# A minibinder against a Paenibacillus sugar binding domain protein

The starting design was a 93-residue minibinder that laid a strand alongside a strand of its target and rested its helices on the neighboring sheet. That target was a glycosyl hydrolases family 2 sugar binding domain-containing protein from Paenibacillus. Every structure and binding outcome here was computed, not measured.

Target sequence: MKRHTIISTDGSWVNALENEPIEAWVQPREGEAYVWGASDSIGPAAVVAKTFKVHSNEIRIATLFLSVDNYGIVLINGVPVIIDEPQDTLAFYNPGRTFHIEPFLHKGENNIVIAGFNSPSNANRSVGNPAGILARIEIQYEQ

Starting binder: MIKFISFTAETIRKIFESDEFFLYIADGSGASKFIDASSSPEIIALYLELLRKAAEYMEKFQKAGEEDLEKLLREFAEEIMEIMEKLREELRR

Predicted starting complex, target first:
């Protein structure tokens, strides 16, 4: 049996367009990437999605690591479960934030939808107004 | 092609029955907050509006062809953004 599952944002996600991180963002691990929305790559909002398989209901721990510039909402299996926005105390660097998601997962096919929003909402992305979504799901199963 | 798993009334019921957590909020203060049964009527009403909108769009996503899904995702983001702005204002009161 697999002991863990890792699912991270990359260009294979629905509507995902990979982009380069800036110094002010936590850097992605190998095999993951910041993304924005391919359908409107310079627009102030992006939505990306992924289906993934959970191999057992016997979950010891499940986390979502999220870094969004500027803020976002996460839906798991159609349920809005997380609202995330920049932390006031971290003005120069977005370290990302970890959430526990065990209650929202089940054995079999699951989905995640992440909507990211760039501020100001009436302006397009640019070099001076970058936007991106990085997410990493980590699941450790019971032995 | 993404296959959306429809959530059920049972899933929603389980979230509300937990009493411990049904929307996890990380605001700009660095603190985490929750929307649960003890939240104000205004906040609960906005959360229910989010749930209703999410259910509507999950159904649309399941029925959409690949060519329409990106448009629907954009429309979903626009509608959710409006509800989120109101919810964030209520949470800051």
């Amino acid at each position: 049996m697999k002991r863990h599952t890792i699912i991270s944002t990359d260009g294979s996600w629905v509507n995902a367009l990979e982009n380069e991180p800036i110094e002010a963002w936590v850097q992605p691990r190998e095999g993951e990437a910041y993304v924005w929305g391919a359908s409107d790559s310079i627009g102030p909002a992006a939505v990306v999605a992924k289906t993934f398989k959970v191999h057992s209901n016997e979950i010891r721990i499940a986390t979502l690591f999220l870094s969004v510039d500027n803020y976002g909402i996460v839906l798991i299996n159609g349920v809005p479960v997380i609202i995330d926005e920049p932390q006031d105390t971290l003005a120069f660097y977005n370290p990302g934030r970890t959430f526990h998601i065990e209650p929202f997962l089940h054995k079999g096919e699951n989905n995640i939808v992440i909507a990211g929003f760039n501020s100001p909402s009436n302006a397009n992305r640019s070099v001076g107004n970058p936007a991106g979504i990085l997410a990493r799901i980590e699941i450790q199963y019971e032995q | 092609m993404i296959k959306f798993i429809s959530f059920t009334a049972e899933t929603i019921r389980k979230i509300f029955e937990s009493d411990e957590f049904f929307l996890y909020i990380a605001d700009g203060s660095g603190a985490s907050k929750f929307i649960d049964a003890s939240s104000s009527p205004e906040i609960i009403a906005l959360y229910l509006e989010l749930l209703r909108k999410a259910a509507e769009y999950m159904e649309k996503f399941q029925k959409a062809g690949e060519e329409d899904l990106e448009k629907l995702l954009r429309e979903f983001a626009e509608e959710i953004m409006e509800i989120m702005e109101k919810l964030r204002e209520e949470l800051r009161r």

The binder's Tyr24 and Ala26 made backbone hydrogen bonds along target Val81, Ile83 and Glu85. Its second helix covered target Ile73, Val79 and Pro80, and its third reached target Val47, Tyr71 and Phe117. Each variant was made by mutating the parent, meaning the best binder up to that point.

1. Aspartate 27 to leucine, with alanine 54 to glycine, probably impaired binding. Both original residues had only grazed the target, Asp27 near its Glu85 and Ala54 near its Leu75. The variant could not be placed reliably. Glycine may have loosened the second helix, but such faint contacts explained little.

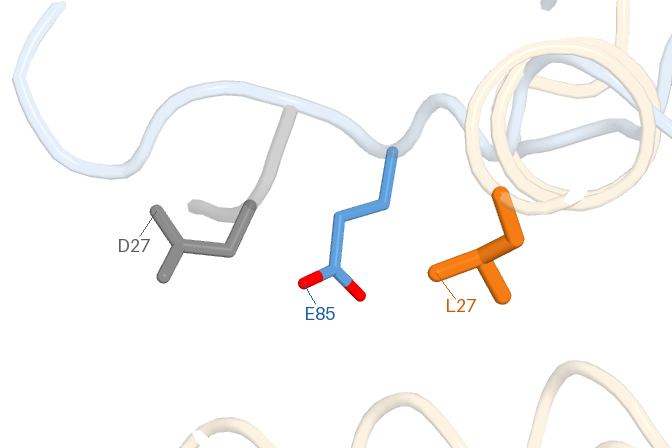
Aspartate 27 to leucine on the parent's pose near target Glu85, with the old side chain gray, the new orange and the target blue. In every panel, a dashed line is a polar contact in that particular model; the text counts only contacts that most of the models share.

2. Following threonine 11 to glutamate, tyrosine 47 to phenylalanine and leucine 69 to isoleucine, predicted binding was reduced. Thr11 had rested on target Val79, Tyr47 had brushed target Pro80, and Leu69 had no steady partner. No dependable pose emerged. A charge beside valine, or the missing tyrosine hydroxyl, could have been responsible.

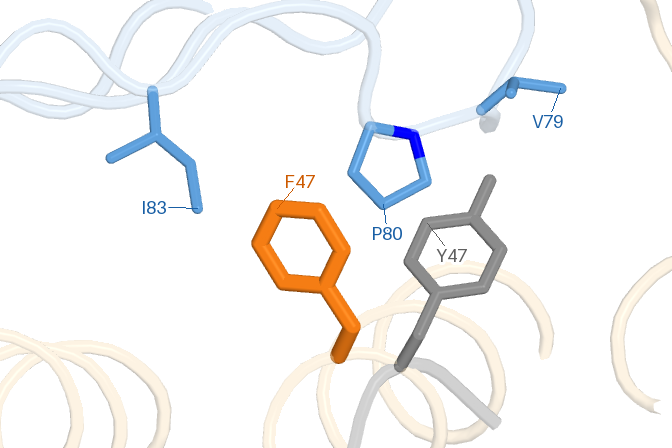
Tyrosine 47 to phenylalanine, with target Val79, Pro80 and Ile83.

3. Computationally, the binder carrying tyrosine 24 to phenylalanine, leucine 50 to lysine and alanine 77 to phenylalanine bound less well than the parent, in no settled orientation. Leu50 had covered target Ile73 and Pro80, a greasy setting for a charge. Ala77 had met target Phe117, perhaps leaving no room for a ring.

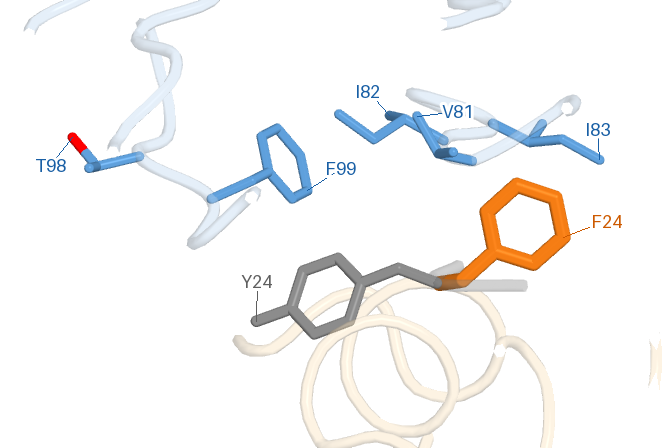
Tyrosine 24 to phenylalanine, with target Val81, Ile82, Ile83 and Phe99.

4. With tyrosine 24 to glutamate and glycine 28 to lysine, predicted affinity went down. The tyrosine had lain against target Ile82 and Phe99, while the glycine bonded to the backbone of target Asp88. The new placement was uncertain, but glutamate seemed a poor substitute for a ring on that nonpolar surface.

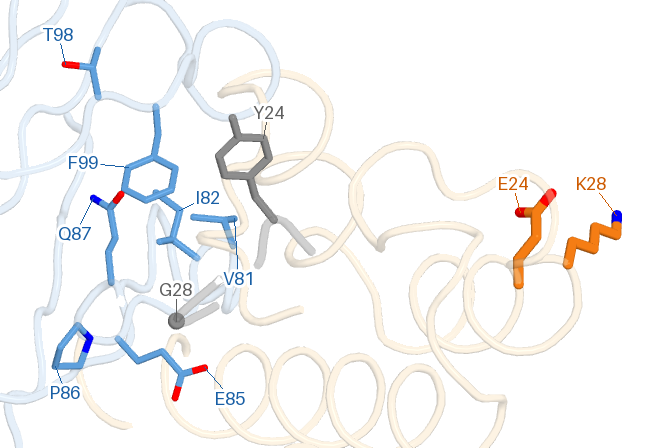
Tyrosine 24 to glutamate and glycine 28 to lysine on the parent's pose, with target Ile82, Gln87 and Phe99.

5. Carrying leucine 50 to tyrosine and leucine 51 to glycine, the modelled complex appeared less stable than the parent and lacked a clear arrangement. Together, the leucines had covered target Ile73, Val79 and Pro80. Tyrosine may have crowded that patch, while glycine removed a side chain and possibly weakened the helix.

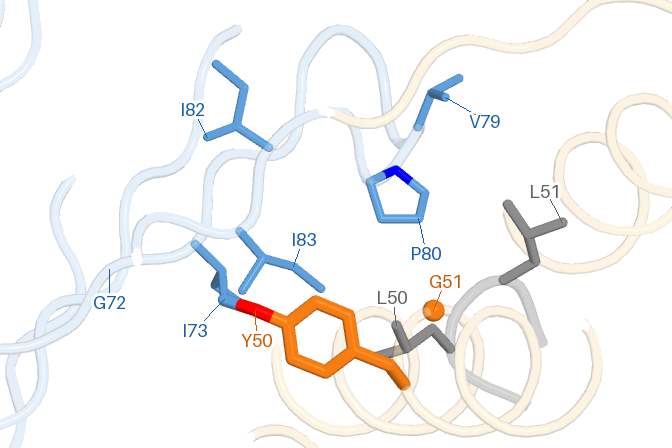
Leucine 50 to tyrosine and leucine 51 to glycine, with target Ile73, Val79 and Pro80.

6. Phenylalanine 22 to tyrosine, with tyrosine 24 to leucine, was a predicted impairment. Phe22 had scarcely reached target Pro80, whereas Tyr24 belonged to the paired strand. Leucine could in principle keep the backbone bonds, so lost aromatic packing was a plausible cause, though no trustworthy pose was available to confirm it.

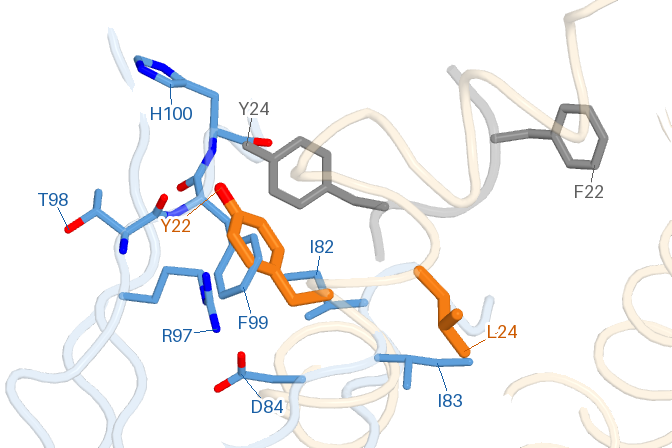
Tyrosine 24 to leucine and phenylalanine 22 to tyrosine on the parent's pose, with target Ile82 and Phe99.

7. Following leucine 23 to glutamate and leucine 69 to alanine, computed binding was reduced and the placement became doubtful. Leu23 had nestled against target Val81, Ile82 and Ile83, while Leu69 made no lasting contact. Burying a carboxylate among those hydrocarbons was the likelier cost.

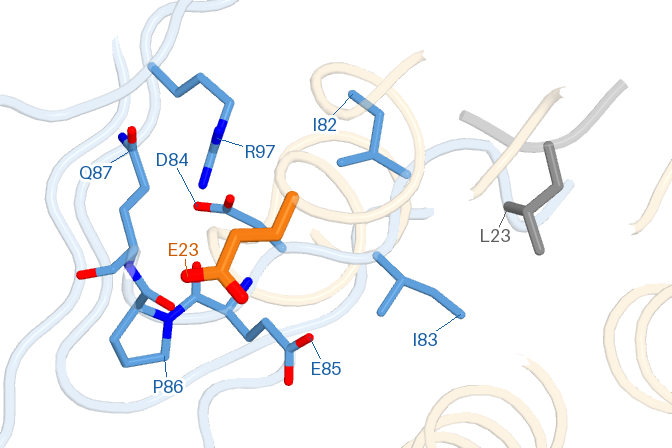
Leucine 23 to glutamate on the parent's pose, with target Ile82, Ile83 and Asp84.

8. Computationally, the binder carrying aspartate 27 to threonine and glycine 28 to threonine compared unfavorably with the parent and docked unconvincingly. Here the binder's strand gave way to a loop that bonded to target Asp88. Adjacent branched side chains may have restricted that bend.

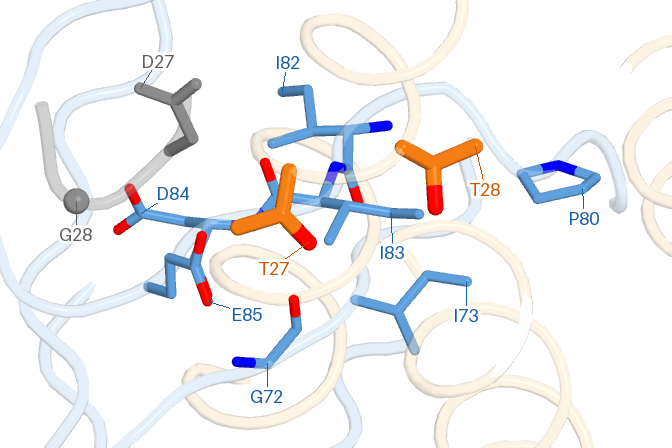
Aspartate 27 and glycine 28 to threonine on the parent's pose, with target Ile83, Asp84 and Glu85.

9. With isoleucine 15 to leucine and alanine 54 to threonine, predicted affinity went up. Position 15 gave up target Val79 and Phe104, and Thr54 only skimmed target Ile73 and Leu75, so local contacts did not explain the gain. The binder may have resettled, since its Leu50 now reached target Ile83 and its Leu73 reached target Ala45. Both mutations were carried forward.

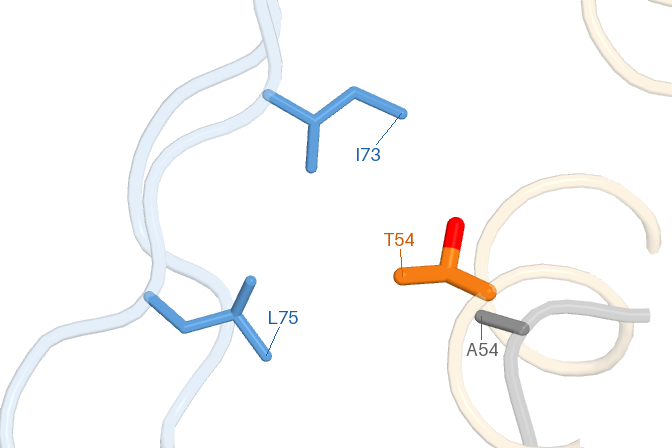
Alanine 54 to threonine, with the old binder overlaid, beside target Ile73 and Leu75.

10. Carrying glycine 28 to asparagine and leucine 50 to isoleucine, the modelled complex appeared about as stable as the parent. Position 28 lost its backbone bond to target Asp88, and position 50 kept target Ile83 but released target Ile73. Apparently neither lost contact was indispensable. The parent was retained.

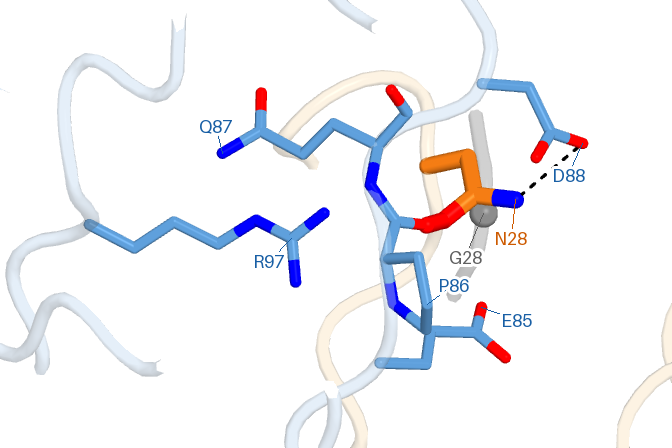
Glycine 28 to asparagine, with target Glu85, Gln87 and Asp88.

11. Threonine 11 to arginine, phenylalanine 21 to proline and isoleucine 25 to phenylalanine together gave a large predicted improvement. Position 11 left target Val79, and the long arginine hydrogen-bonded to the backbone of target Asn77. Phe25 kept the contact with target Ile83 and extended to target Glu85. Pro21 brushed target Phe104 and may have stiffened its loop, where binder Glu20 now met target Pro103. The credit could not be divided, and all three entered the parent.

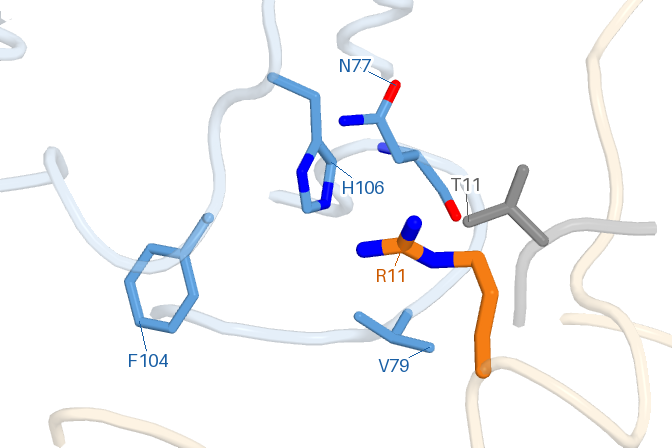
Threonine 11 to arginine, with the old binder overlaid, beside target Asn77 and Val79.

12. Following proline 21 to serine, leucine 73 to phenylalanine and arginine 74 to histidine, predicted binding was sharply reduced. Arg74 had formed a salt bridge with target Asp40 and a hydrogen bond to target Asn124. The shorter, mostly neutral histidine kept neither. Phe73 shifted toward target Val14 and Asn15, Ser21 still grazed target Phe104, and binder Arg11 lost its hydrogen bond. Lost polar contacts and added bulk both seemed likely contributors.

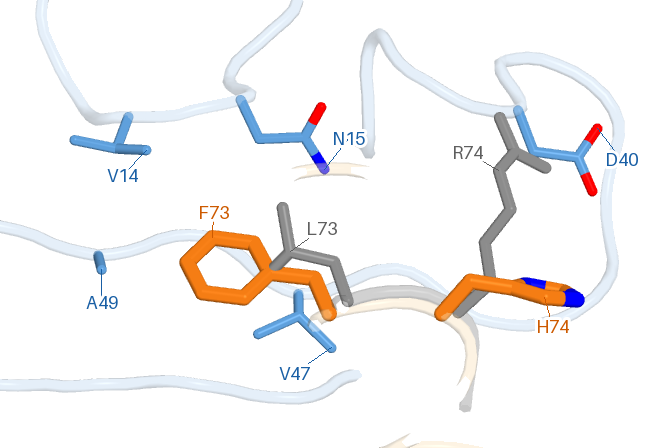
Leucine 73 to phenylalanine and arginine 74 to histidine, with the old binder overlaid, beside target Val14, Asp40 and Val47.

13. Computationally, the binder carrying phenylalanine 7 to tyrosine and glutamate 78 to proline bound comparably to the parent. Both remained peripheral, Tyr7 near target Gly78 and Pro78 newly skimming target Ser121. Proline usually strains a helix, yet here contacts gained by binder Leu73 may have offset those lost by binder Phe76. Neither mutation was kept.

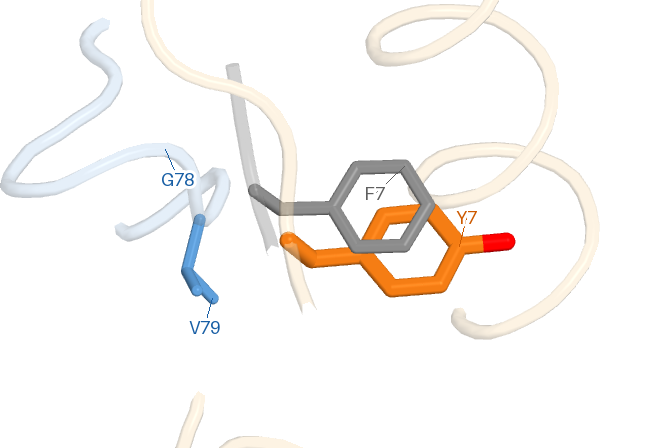
Phenylalanine 7 to tyrosine, with target Gly78 and Val79.

14. With glutamate 70 to alanine and leucine 73 to isoleucine, predicted affinity rose. Glu70 had held a negative charge close to target Asp40, and alanine kept the contact while presumably relieving the repulsion. The binder's new Ile73 stayed on target Val47 and traded target Ser39 for target Ala45 and Ala46, suitably nonpolar neighbors. Either mutation could have helped, and this variant became the parent.

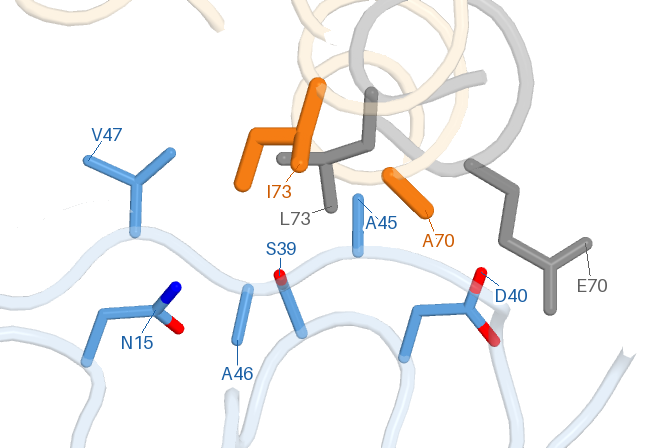
Leucine 73 to isoleucine and glutamate 70 to alanine, with target Asp40, Ala45, Ala46 and Val47.

15. Carrying glutamate 20 to lysine, glycine 28 to lysine and methionine 84 to isoleucine, the modelled complex appeared far less stable, with no reliable geometry. Glu20 had touched target Pro103, and the flexible Met84 had fitted among target Tyr71, Ile83 and Phe117, where a branched residue might sit badly. Lysine had again replaced the glycine beside target Asp88, but was never tested alone.

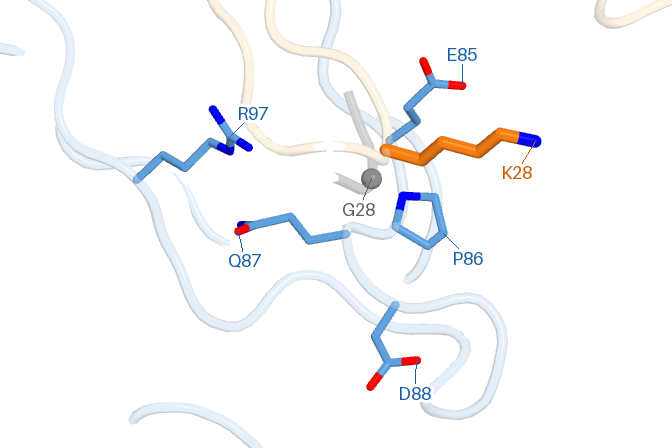
Glycine 28 to lysine, with target Glu85, Asp88 and Arg97.

16. Tyrosine 47 to leucine, with leucine 50 to isoleucine, was a severe predicted impairment that left the pose unresolved. In this parent, Tyr47 leaned on target Pro80 and hydrogen-bonded to its backbone, which a leucine side chain cannot do. Leu50 covered target Ile73 and Pro80. Because isoleucine there had been tolerated in variant 10, suspicion fell on losing the tyrosine, although the parents differed.

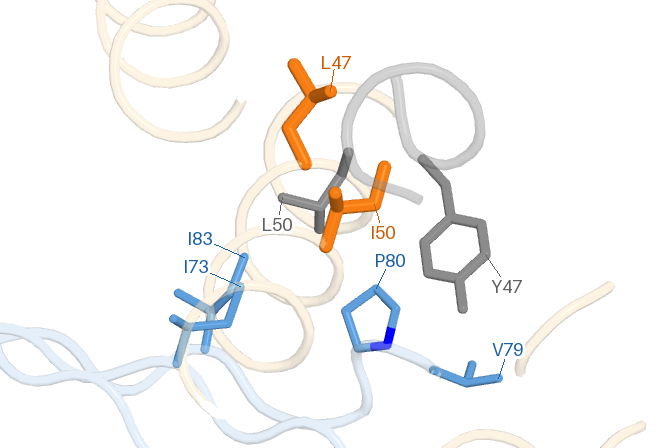
Leucine 50 to isoleucine and tyrosine 47 to leucine on the parent's pose, with target Ile73 and Pro80.

17. Following alanine 26 to leucine, methionine 58 to lysine and phenylalanine 61 to leucine, predicted binding was greatly reduced. Leu26 preserved the strand's hydrogen bonds and its contacts with target Arg97 and Phe99. However, position 58 let go of target Leu75 and Val113, and position 61 of target Val47. The damage therefore seemed to lie in the second helix's hydrophobic face.

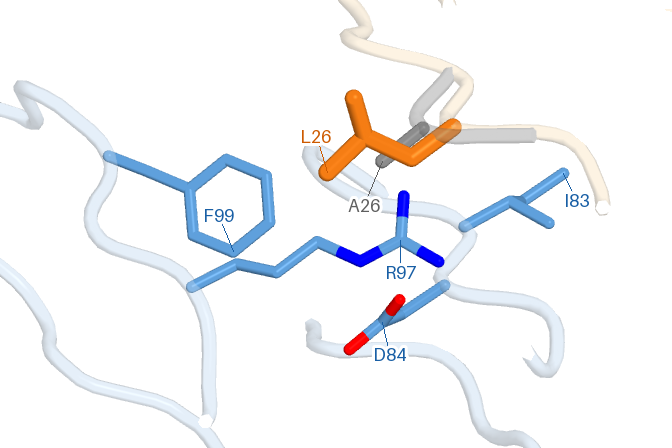
Alanine 26 to leucine, with target Ile83, Arg97 and Phe99.

The best design overall was variant 14, predicted to bind far better than the start. Its accumulated mutations gave it Arg11, Leu15, Pro21, Phe25, Thr54, Ala70 and Ile73.

Final binder: MIKFISFTAERIRKLFESDEPFLYFADGSGASKFIDASSSPEIIALYLELLRKTAEYMEKFQKAGEEDLAKLIREFAEEIMEIMEKLREELRR

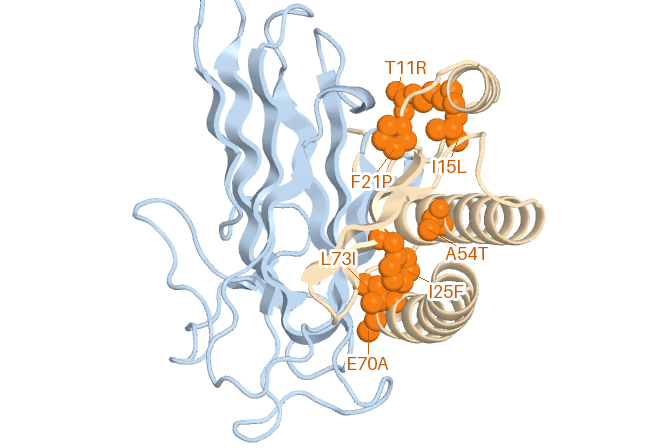
The whole final complex, with the target pale blue, the binder pale orange and side chains that differ from the start as orange spheres.

So what did this target want? The predictions favored a binder strand paired through positions 24 and 26 with target Val81 to Glu85, carrying leucine at 23, tyrosine at 24 and an aromatic ring at 25. They favored nonpolar helix faces over the target's sheet, supplied by binder Leu50, Leu51, Met58, Phe61, Ile73 and Met84, with a small residue at 77. Around these, they favored binder Arg11 and Tyr47 reaching the target's backbone, and binder Arg74 pairing with target Asp40 beside an uncharged position 70.

They disfavored variants that put charges at binder positions 23, 24, 50 or 58, glycine in the second helix, or phenylalanine at 73 or 77, and those that gave up Tyr47 or Arg74. Since the mutations always came in groups, each single-position preference remained an inference.